Reading side-chain swaps in a minibinder against a Bacteroidota acyltransferase

A phenylalanine stands out from a strand of the target, an acyltransferase from Bacteroidota, amid nonpolar side chains and loops carrying lysine and arginine. A 64-residue minibinder is modelled against this site. All structures and binding outcomes here are computer predictions based on a model's rating of the interface, not measurements.

Target sequence: MKKLLSFFVFFFPWKLKRFLLINIWKYEIHPKAKIGLSYIYPEHLIMEEGAYIGHLNVAIHLELIHMGKNCTISQKNWITGFPMADKSNFQDFPNRKPYLIMGKDSAITKQHLIDCTDTVTIGELTSIGGYGTQILSHSTSLQHNKQSCAPITIGHHCFVGTRSIILPGSILPNQAVLGAGAVLKKQFTESFSLYGGVPAKFIKKMDENYAFFHRTYRPK

Starting binder: MTEEEKFEALEDMQHLLSLGQIDKDDPENKKKIQYYHDKIMDGIYTNEDMYDMYEWAFDVDSSQ

Predicted starting complex, target first:
């Protein structure tokens, strides 16, 4: 019944849609948040003041999406995971959490693939830029012929360039930049730095005083 | 550069500009935008150009 209803609620005007999402799905959606023409059905959803999901996004098989104040998920993003209730895989990872956590004023732009089999965290005022980036929190262990997973952390005040690939267990530190087309598979620690390439490596130190690294809101 | 690669680079630049760091009406910024746009369209845009463009965009005061 809920699955059939979720299909029809997709087309409803926002105020009616929000009312149903809060009362039937028990989602926490601020009155000033909005979801456009998108199919967004995690087990739990928290959208704070000004959080916005645009059009043609899909988010399924996650246990939690938490969008901080003024976060944006723009258009045509595919967001998926593997819920803990499905016992068919990941039994070796009892502490995994299939969550998407977005800090205030962070942004996921368009046409990205985000696999939250384990937690994907995007820090405040970080932008997942351009299009075509893949954030993948699970992989196959060829050595053990099993699925494995690890969380991904993208720090605060980061910029992720177009068409990047971010692999399980990766860390982009606070106040860092990942160049377009990079493949991140390491846990980097140096802030105020540009990383890039395949695989991603340290490219150069950036000036700590750049305005981007200290902004307090995302201009609209 | 293929046409797809040019499109990807232009989209990357557009998103960088949308961060609000760049006053697009400032003549010096218009010159920089045109410079990178032309390198992309001429197919001579490199990773080094991309890194330089990022540093330029992050250094500019975005107050509006």
């Amino acid at each position: 019944m809920k699955k059939l209803l979720s299909f029809f609620v997709f087309f409803f005007p926002w105020k009616l849609k929000r009312f149903l999402l809060i009362n039937i799905w028990k989602y926490e959606i601020h009155p000033k948040a909005k979801i456009g023409l998108s199919y967004i059905y995690p087990e739990h959803l928290i959208m704070e003041e000004g959080a916005y999901i645009g059009h043609l996004n899909v988010a399924i098989h996650l246990e939690l999406i938490h969008m901080g104040k003024n976060c944006t998920i723009s258009q045509k993003n595919w967001i998926t995971g593997f819920p803990m209730a499905d016992k068919s895989n990941f039994q070796d990872f009892p502490n995994r959490k299939p969550y998407l956590i977005m800090g205030k004023d962070s942004a996921i732009t368009k046409q990205h693939l985000i696999d939250c089999t384990d937690t994907v965290t995007i820090g405040e005022l970080t932008s997942i830029g351009g299009y075509g980036t893949q954030i993948l929190s699970h992989s196959t262990s060829l050595q053990h012929n099993k699925q494995s997973c690890a969380p991904i952390t993208i720090g605060h005040h980061c910029f992720v360039g177009t068409r990047s690939i971010i692999l399980p267990g990766s860390i982009l530190p606070n106040q860092a930049v990942l160049g377009a087309g990079a493949v991140l598979k390491k846990q980097f620690t140096e802030s105020f730095s540009l990383y890039g390439g395949v695989p991603a490596k340290f490219i150069k130190k950036m000036d700590e005083n750049y305005a981007f690294f200290h902004r307090t809101y995302r201009p609209k | 550069m293929t046409e797809e690669e040019k499109f990807e680079a232009l989209e990357d630049m557009q998103h960088l500009l949308s961060l609000g760091q760049i006053d697009k009406d400032d003549p010096e910024n218009k010159k920089k935008i045109q410079y990178y746009h032309d390198k992309i369209m001429d197919g001579i845009y490199t990773n080094e150009d991309m890194y330089d463009m990022y540093e330029w965009a992050f250094d500019v005061d975005s107050s509006q």

That phenylalanine is target Phe159. At the start, binder His15, Leu16 and Leu19 reach it from helix 1, and Tyr54 and Phe58 from helix 3. Each variant is made from the baseline, the best design so far, and compared with it.

The first variant, p.His15Lys, is predicted to bind worse. In the baseline, the histidine lies against target Thr109, Gly129, Gly130 and Phe159 and hydrogen-bonds to Ser127. With lysine, the binder cannot be placed reliably, suggesting that a flexible, charged chain is a poor substitute for the compact ring.

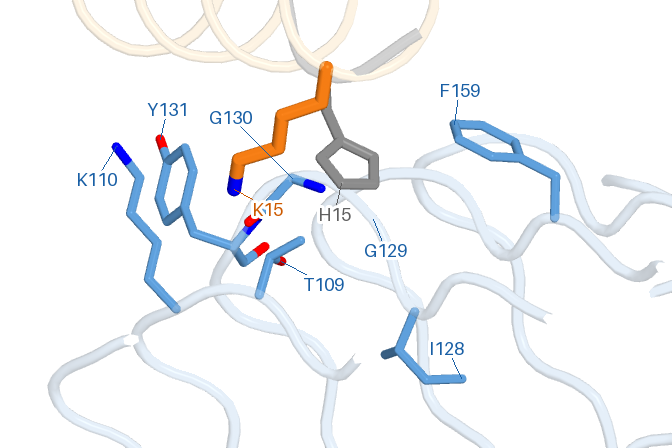
The swap p.His15Lys overlaid on the baseline pose near target Thr109, Gly130 and Phe159, with the old side chain gray, the new one orange and target residues blue. Here and below, any dashes link polar atoms that lie close in one sampled model; some don't hold up in repeat predictions, and the text doesn't count them.

The pair p.Glu4Gln + p.Leu19Glu, both in helix 1, is predicted to boost binding. Binder position 4 gives up its salt bridge to target Arg163. Position 19, formerly against target Phe159 and Phe212, keeps the Phe159 contact and now hydrogen-bonds to Ser127 and forms salt bridges with Arg215 and Arg218. Charge pairing plausibly drives the gain, although neither swap is tested alone. Both enter the baseline.

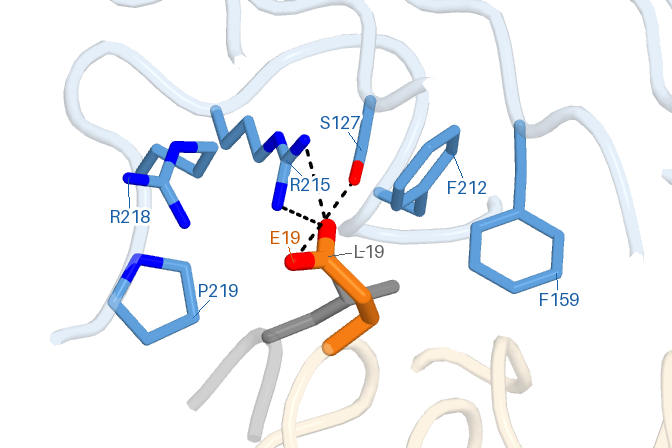
The swap p.Leu19Glu among target Ser127, Phe159, Arg215 and Arg218.

In helix 3, p.Tyr51Phe is inferior by the score. The ring still rests on target Leu194 and Ile203 and adds Gly196, while binder Tyr54 loses touch with Leu194. The missing hydroxyl had no evident hydrogen bond to the target, so the contacts explain little. Tyrosine stays.

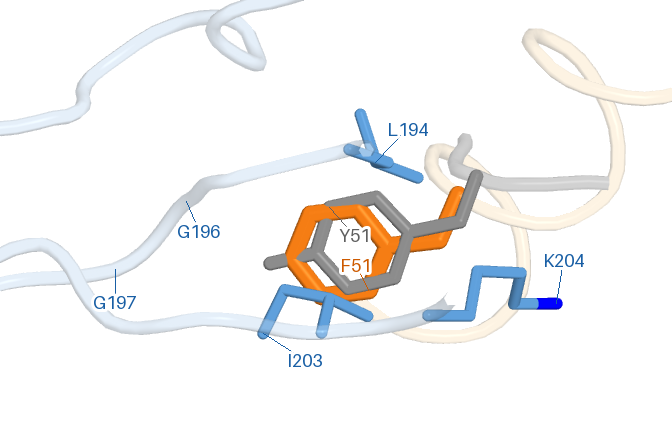
The swap p.Tyr51Phe beside target Leu194, Gly196 and Ile203.

Combining p.Asp12Gly + p.Met50Ile is predicted to destabilize the complex greatly. Binder Asp12 hydrogen-bonds to target Thr162, including its backbone, and binder Met50 covers target Gly179 and Ala180. The variant has no dependable bound arrangement. Glycine removes the hydrogen-bonding side chain and may loosen helix 1, while branched isoleucine may fit poorly in helix 3. Either could be responsible.

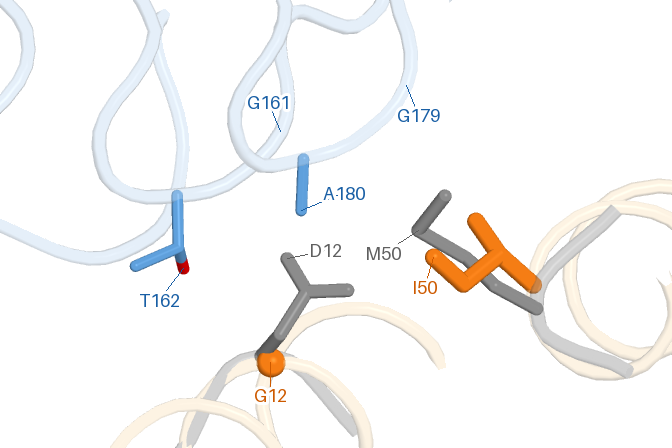
The swaps p.Asp12Gly + p.Met50Ile overlaid on the baseline pose near target Thr162, Gly179 and Ala180.

With p.Leu16Phe + p.Glu19Asp, the design is predicted to bind far more weakly, and its placement becomes uncertain. A larger ring may crowd target Phe159 where leucine fits, and the shorter aspartate may struggle to reach target Ser127, Arg215 and Arg218. Preserving a charge does not guarantee preserving its reach.

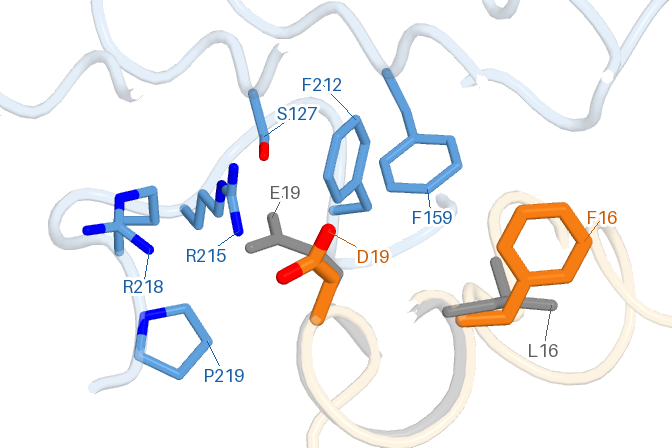
The swaps p.Leu16Phe + p.Glu19Asp overlaid on the baseline pose near target Phe159, Arg215 and Arg218.

The single swap p.Tyr54Ala is predicted to diminish binding sharply. This binder tyrosine spans target Phe159, Val177, Gly179 and Leu194 and hydrogen-bonds to the backbone of Ala180. No trustworthy pose emerges with alanine, probably because a methyl group can neither fill that space nor supply the bond.

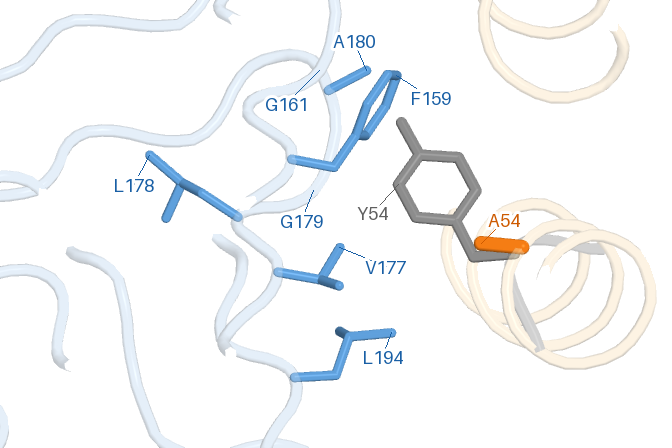
The swap p.Tyr54Ala overlaid on the baseline pose near target Phe159, Val177 and Ala180.

Back at binder position 51, p.Tyr51Arg is far inferior by the score. Tyrosine's contacts with target Leu194 and Ile203 give way to an uncertain pose. Arginine likely suits this nonpolar patch poorly, especially with the positive target Lys204 nearby.

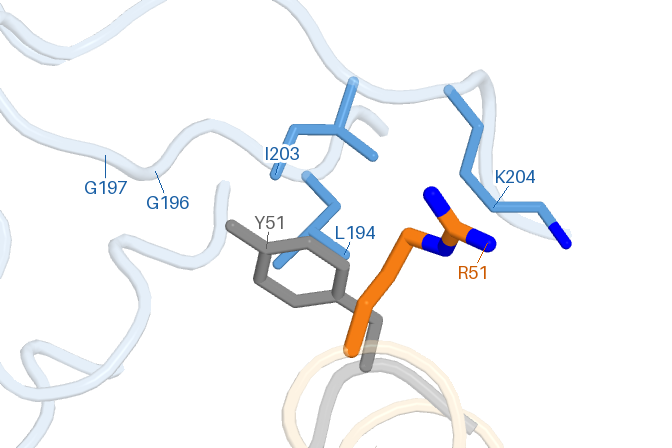
The swap p.Tyr51Arg beside target Leu194, Ile203 and Lys204.

In the loop after helix 1, p.Gln21Ser leaves predicted binding about the same. Both side chains touch target Pro219, so length seems to matter little here. The baseline keeps glutamine.

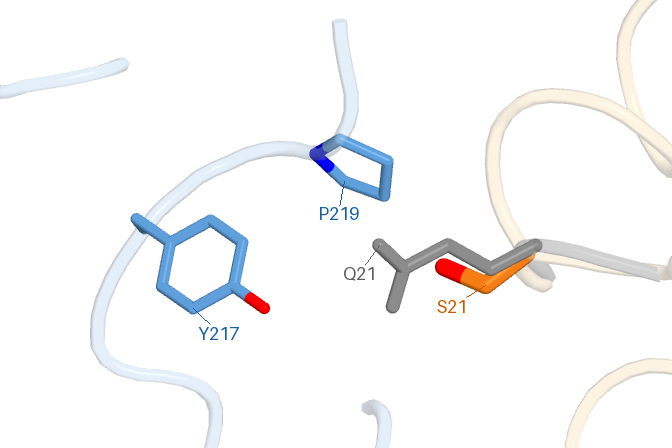
The swap p.Gln21Ser near target Tyr217 and Pro219.

The variant p.Tyr51His + p.Phe58Ile is predicted to bind much worse. In the baseline, binder Tyr51 covers target Leu194 and Ile203, and binder Phe58 nestles among target Phe159, Val177, Tyr210 and Phe212. The model cannot settle the variant on the target. Both swaps shrink nonpolar surfaces on helix 3, a likely cost that cannot be divided between them.

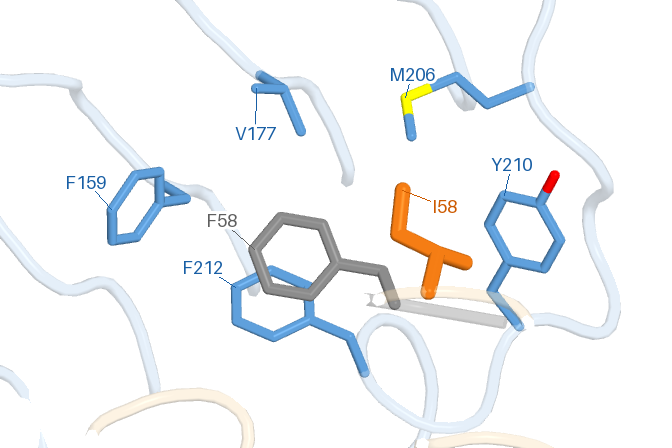
The swap p.Phe58Ile overlaid on the baseline pose near target Phe159, Val177, Tyr210 and Phe212.

Also in helix 3, p.Tyr54Phe + p.Glu55Gln is predicted to destabilize the complex severely, leaving no convincing pose. Phenylalanine lacks the hydroxyl for bonding to the backbone of target Ala180. Glutamine could still hydrogen-bond to target Tyr210 but cannot keep the salt bridge to Lys204. Either small change may matter.

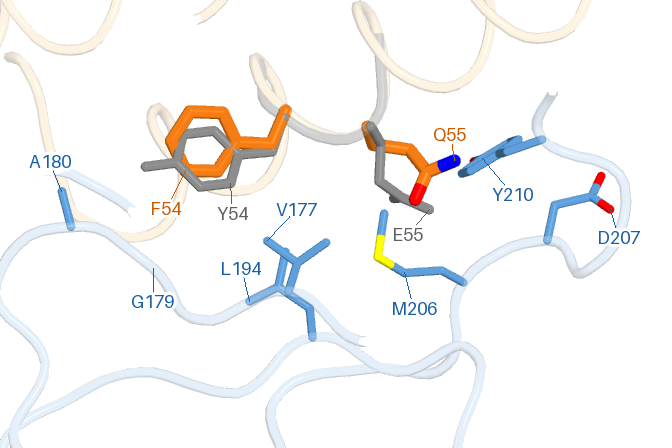
The swaps p.Tyr54Phe + p.Glu55Gln overlaid on the baseline pose near target Val177, Ala180 and Tyr210.

At the end of helix 1, p.Gly20Leu is predicted to bind far more tightly. Glycine makes no lasting contact, whereas leucine reaches target Phe212. Covering that ring probably helps, as may leucine's greater preference for helices. Elsewhere, binder Ser62 gains a hydrogen bond to the backbone of target Ala211, and binder Glu55 loses its salt bridge. This variant becomes the baseline.

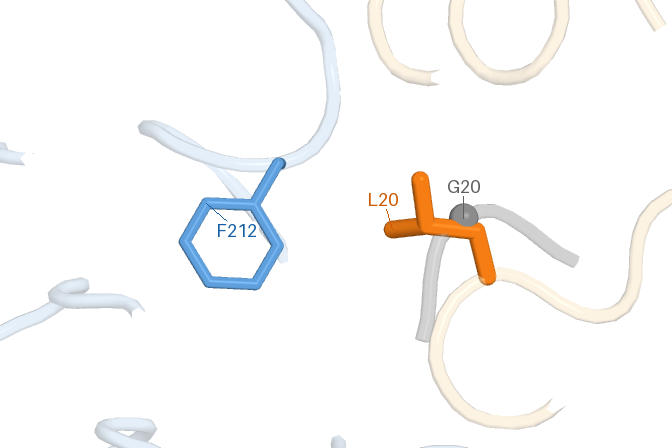
The swap p.Gly20Leu beside target Phe212.

The score is essentially unmoved by p.Met50Leu. Leucine covers target Gly179 and Ala180 as methionine does, suggesting that either nonpolar chain serves. Methionine is retained.

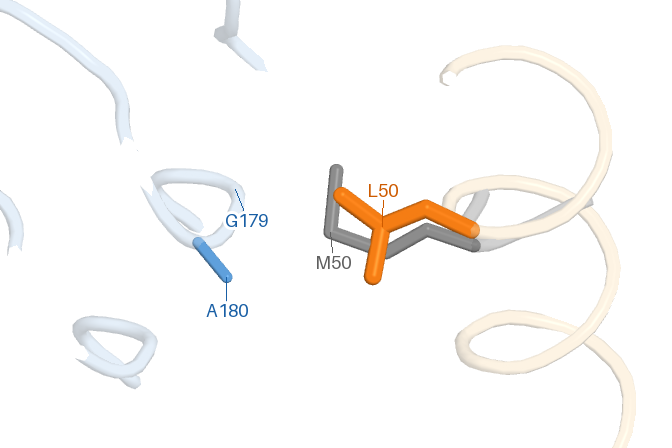
The swap p.Met50Leu against target Gly179 and Ala180.

Two earlier swaps meet in p.Leu16Phe + p.Tyr54Phe, which is predicted to diminish binding greatly. Binder position 16 still touches target Phe159, but position 54 keeps only target Val177, losing Phe159, Gly179 and the bond to Ala180. Every variant carrying either swap fares badly, yet neither appears alone, so the missing hydroxyl remains only a suspect.

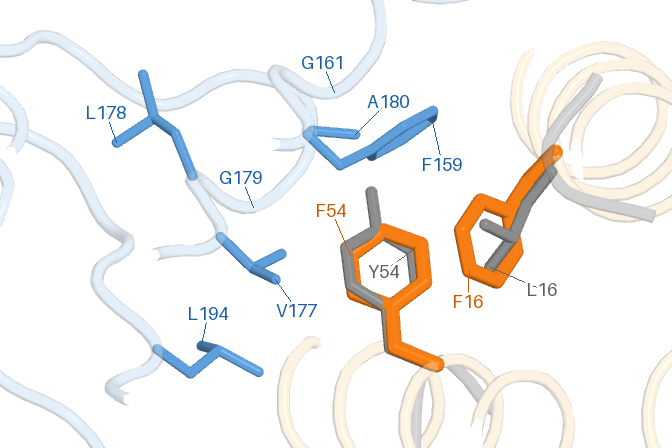
The swaps p.Leu16Phe + p.Tyr54Phe near target Phe159, Val177, Gly179 and Ala180.

Late in helix 3, p.Asp59Ala makes little difference to predicted binding. Aspartate and alanine both merely graze target Tyr210, as befits a peripheral position. The baseline is unchanged.

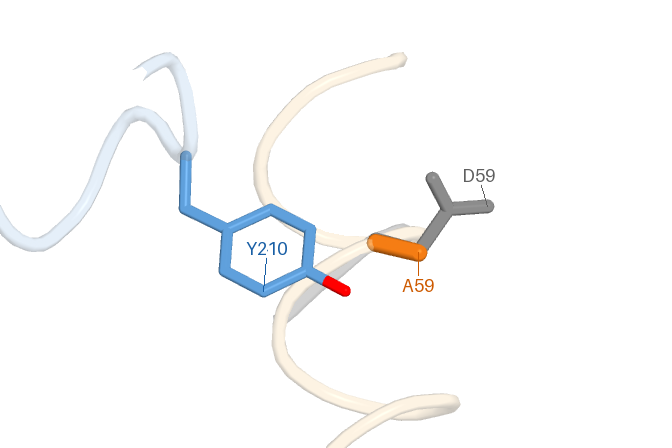
The swap p.Asp59Ala near target Tyr210.

In helix 1, p.Glu11Asn is predicted to bind about as well as the baseline. Contact with target Tyr131 persists while the salt bridge to Lys110 disappears. That bridge may be worth little because water competes for both charges. Glutamate stays.

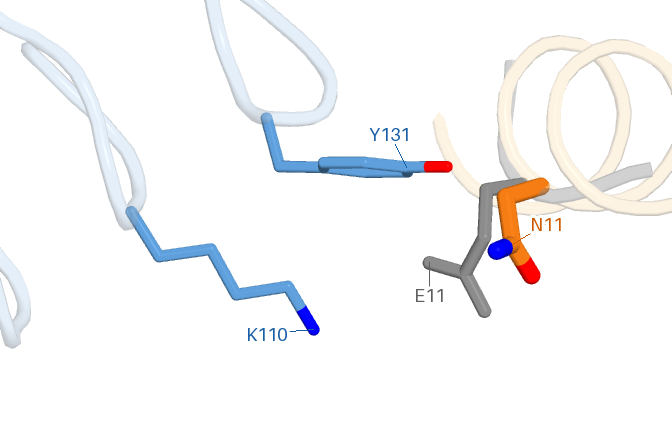
The swap p.Glu11Asn beside target Lys110 and Tyr131.

The helix 1 pair p.Phe7Glu + p.Glu8Asp is superior by the score. Binder position 7 largely withdraws from target Tyr131, while binder Asp8 keeps the salt bridge to target Arg163 and adds hydrogen bonding to Tyr131. The shorter acid may fit these loops more neatly, though the credit belongs to the pair. Both swaps are kept.

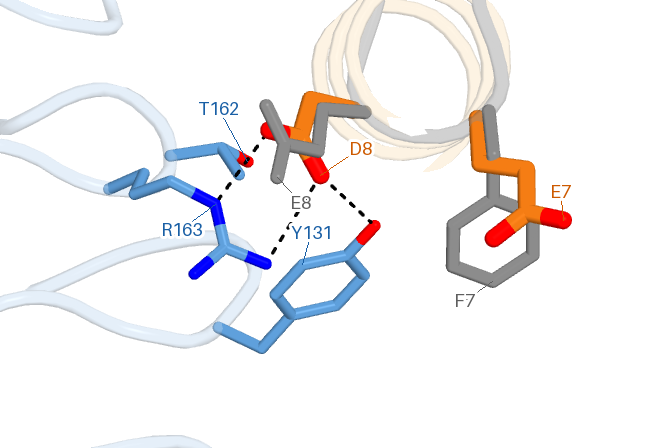
The swaps p.Phe7Glu + p.Glu8Asp near target Tyr131, Thr162 and Arg163.

The best design overall carries p.Glu4Gln + p.Phe7Glu + p.Glu8Asp + p.Leu19Glu + p.Gly20Leu. It is predicted to bind far better than the start, with a confidently modelled interface.

Final binder: MTEQEKEDALEDMQHLLSELQIDKDDPENKKKIQYYHDKIMDGIYTNEDMYDMYEWAFDVDSSQ

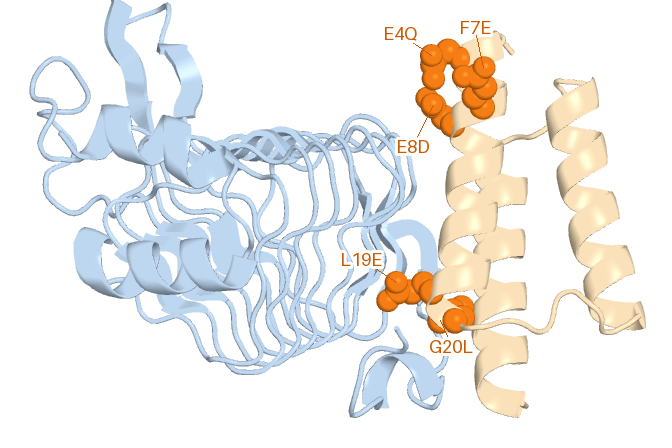
The whole final complex, with the target pale blue, the binder pale orange and side chains that differ from the start as orange spheres.

For this target, the predictions favor nonpolar packing on the strands, flanked by well-placed polar groups. On binder helix 3, that means tyrosines at 51 and 54, phenylalanine at 58, and methionine or leucine at 50. On helix 1, they favor histidine at 15 and leucines at 16 and 20, the leucines facing target Phe159 and Phe212. Binder acids meet the loops: Asp8 by target Tyr131 and Arg163, Asp12 by target Thr162, and Glu19 by target Arg215 and Arg218. The preferences at 8, 12, 16, 19 and 58 rest on paired swaps and are less certain, while binder positions 11, 21 and 59 tolerate the swaps tried. The predictions argue against positive charge at 15 or 51, trimming the helix 3 aromatics, and probably enlarging Leu16 or shortening Asp12 or Glu19.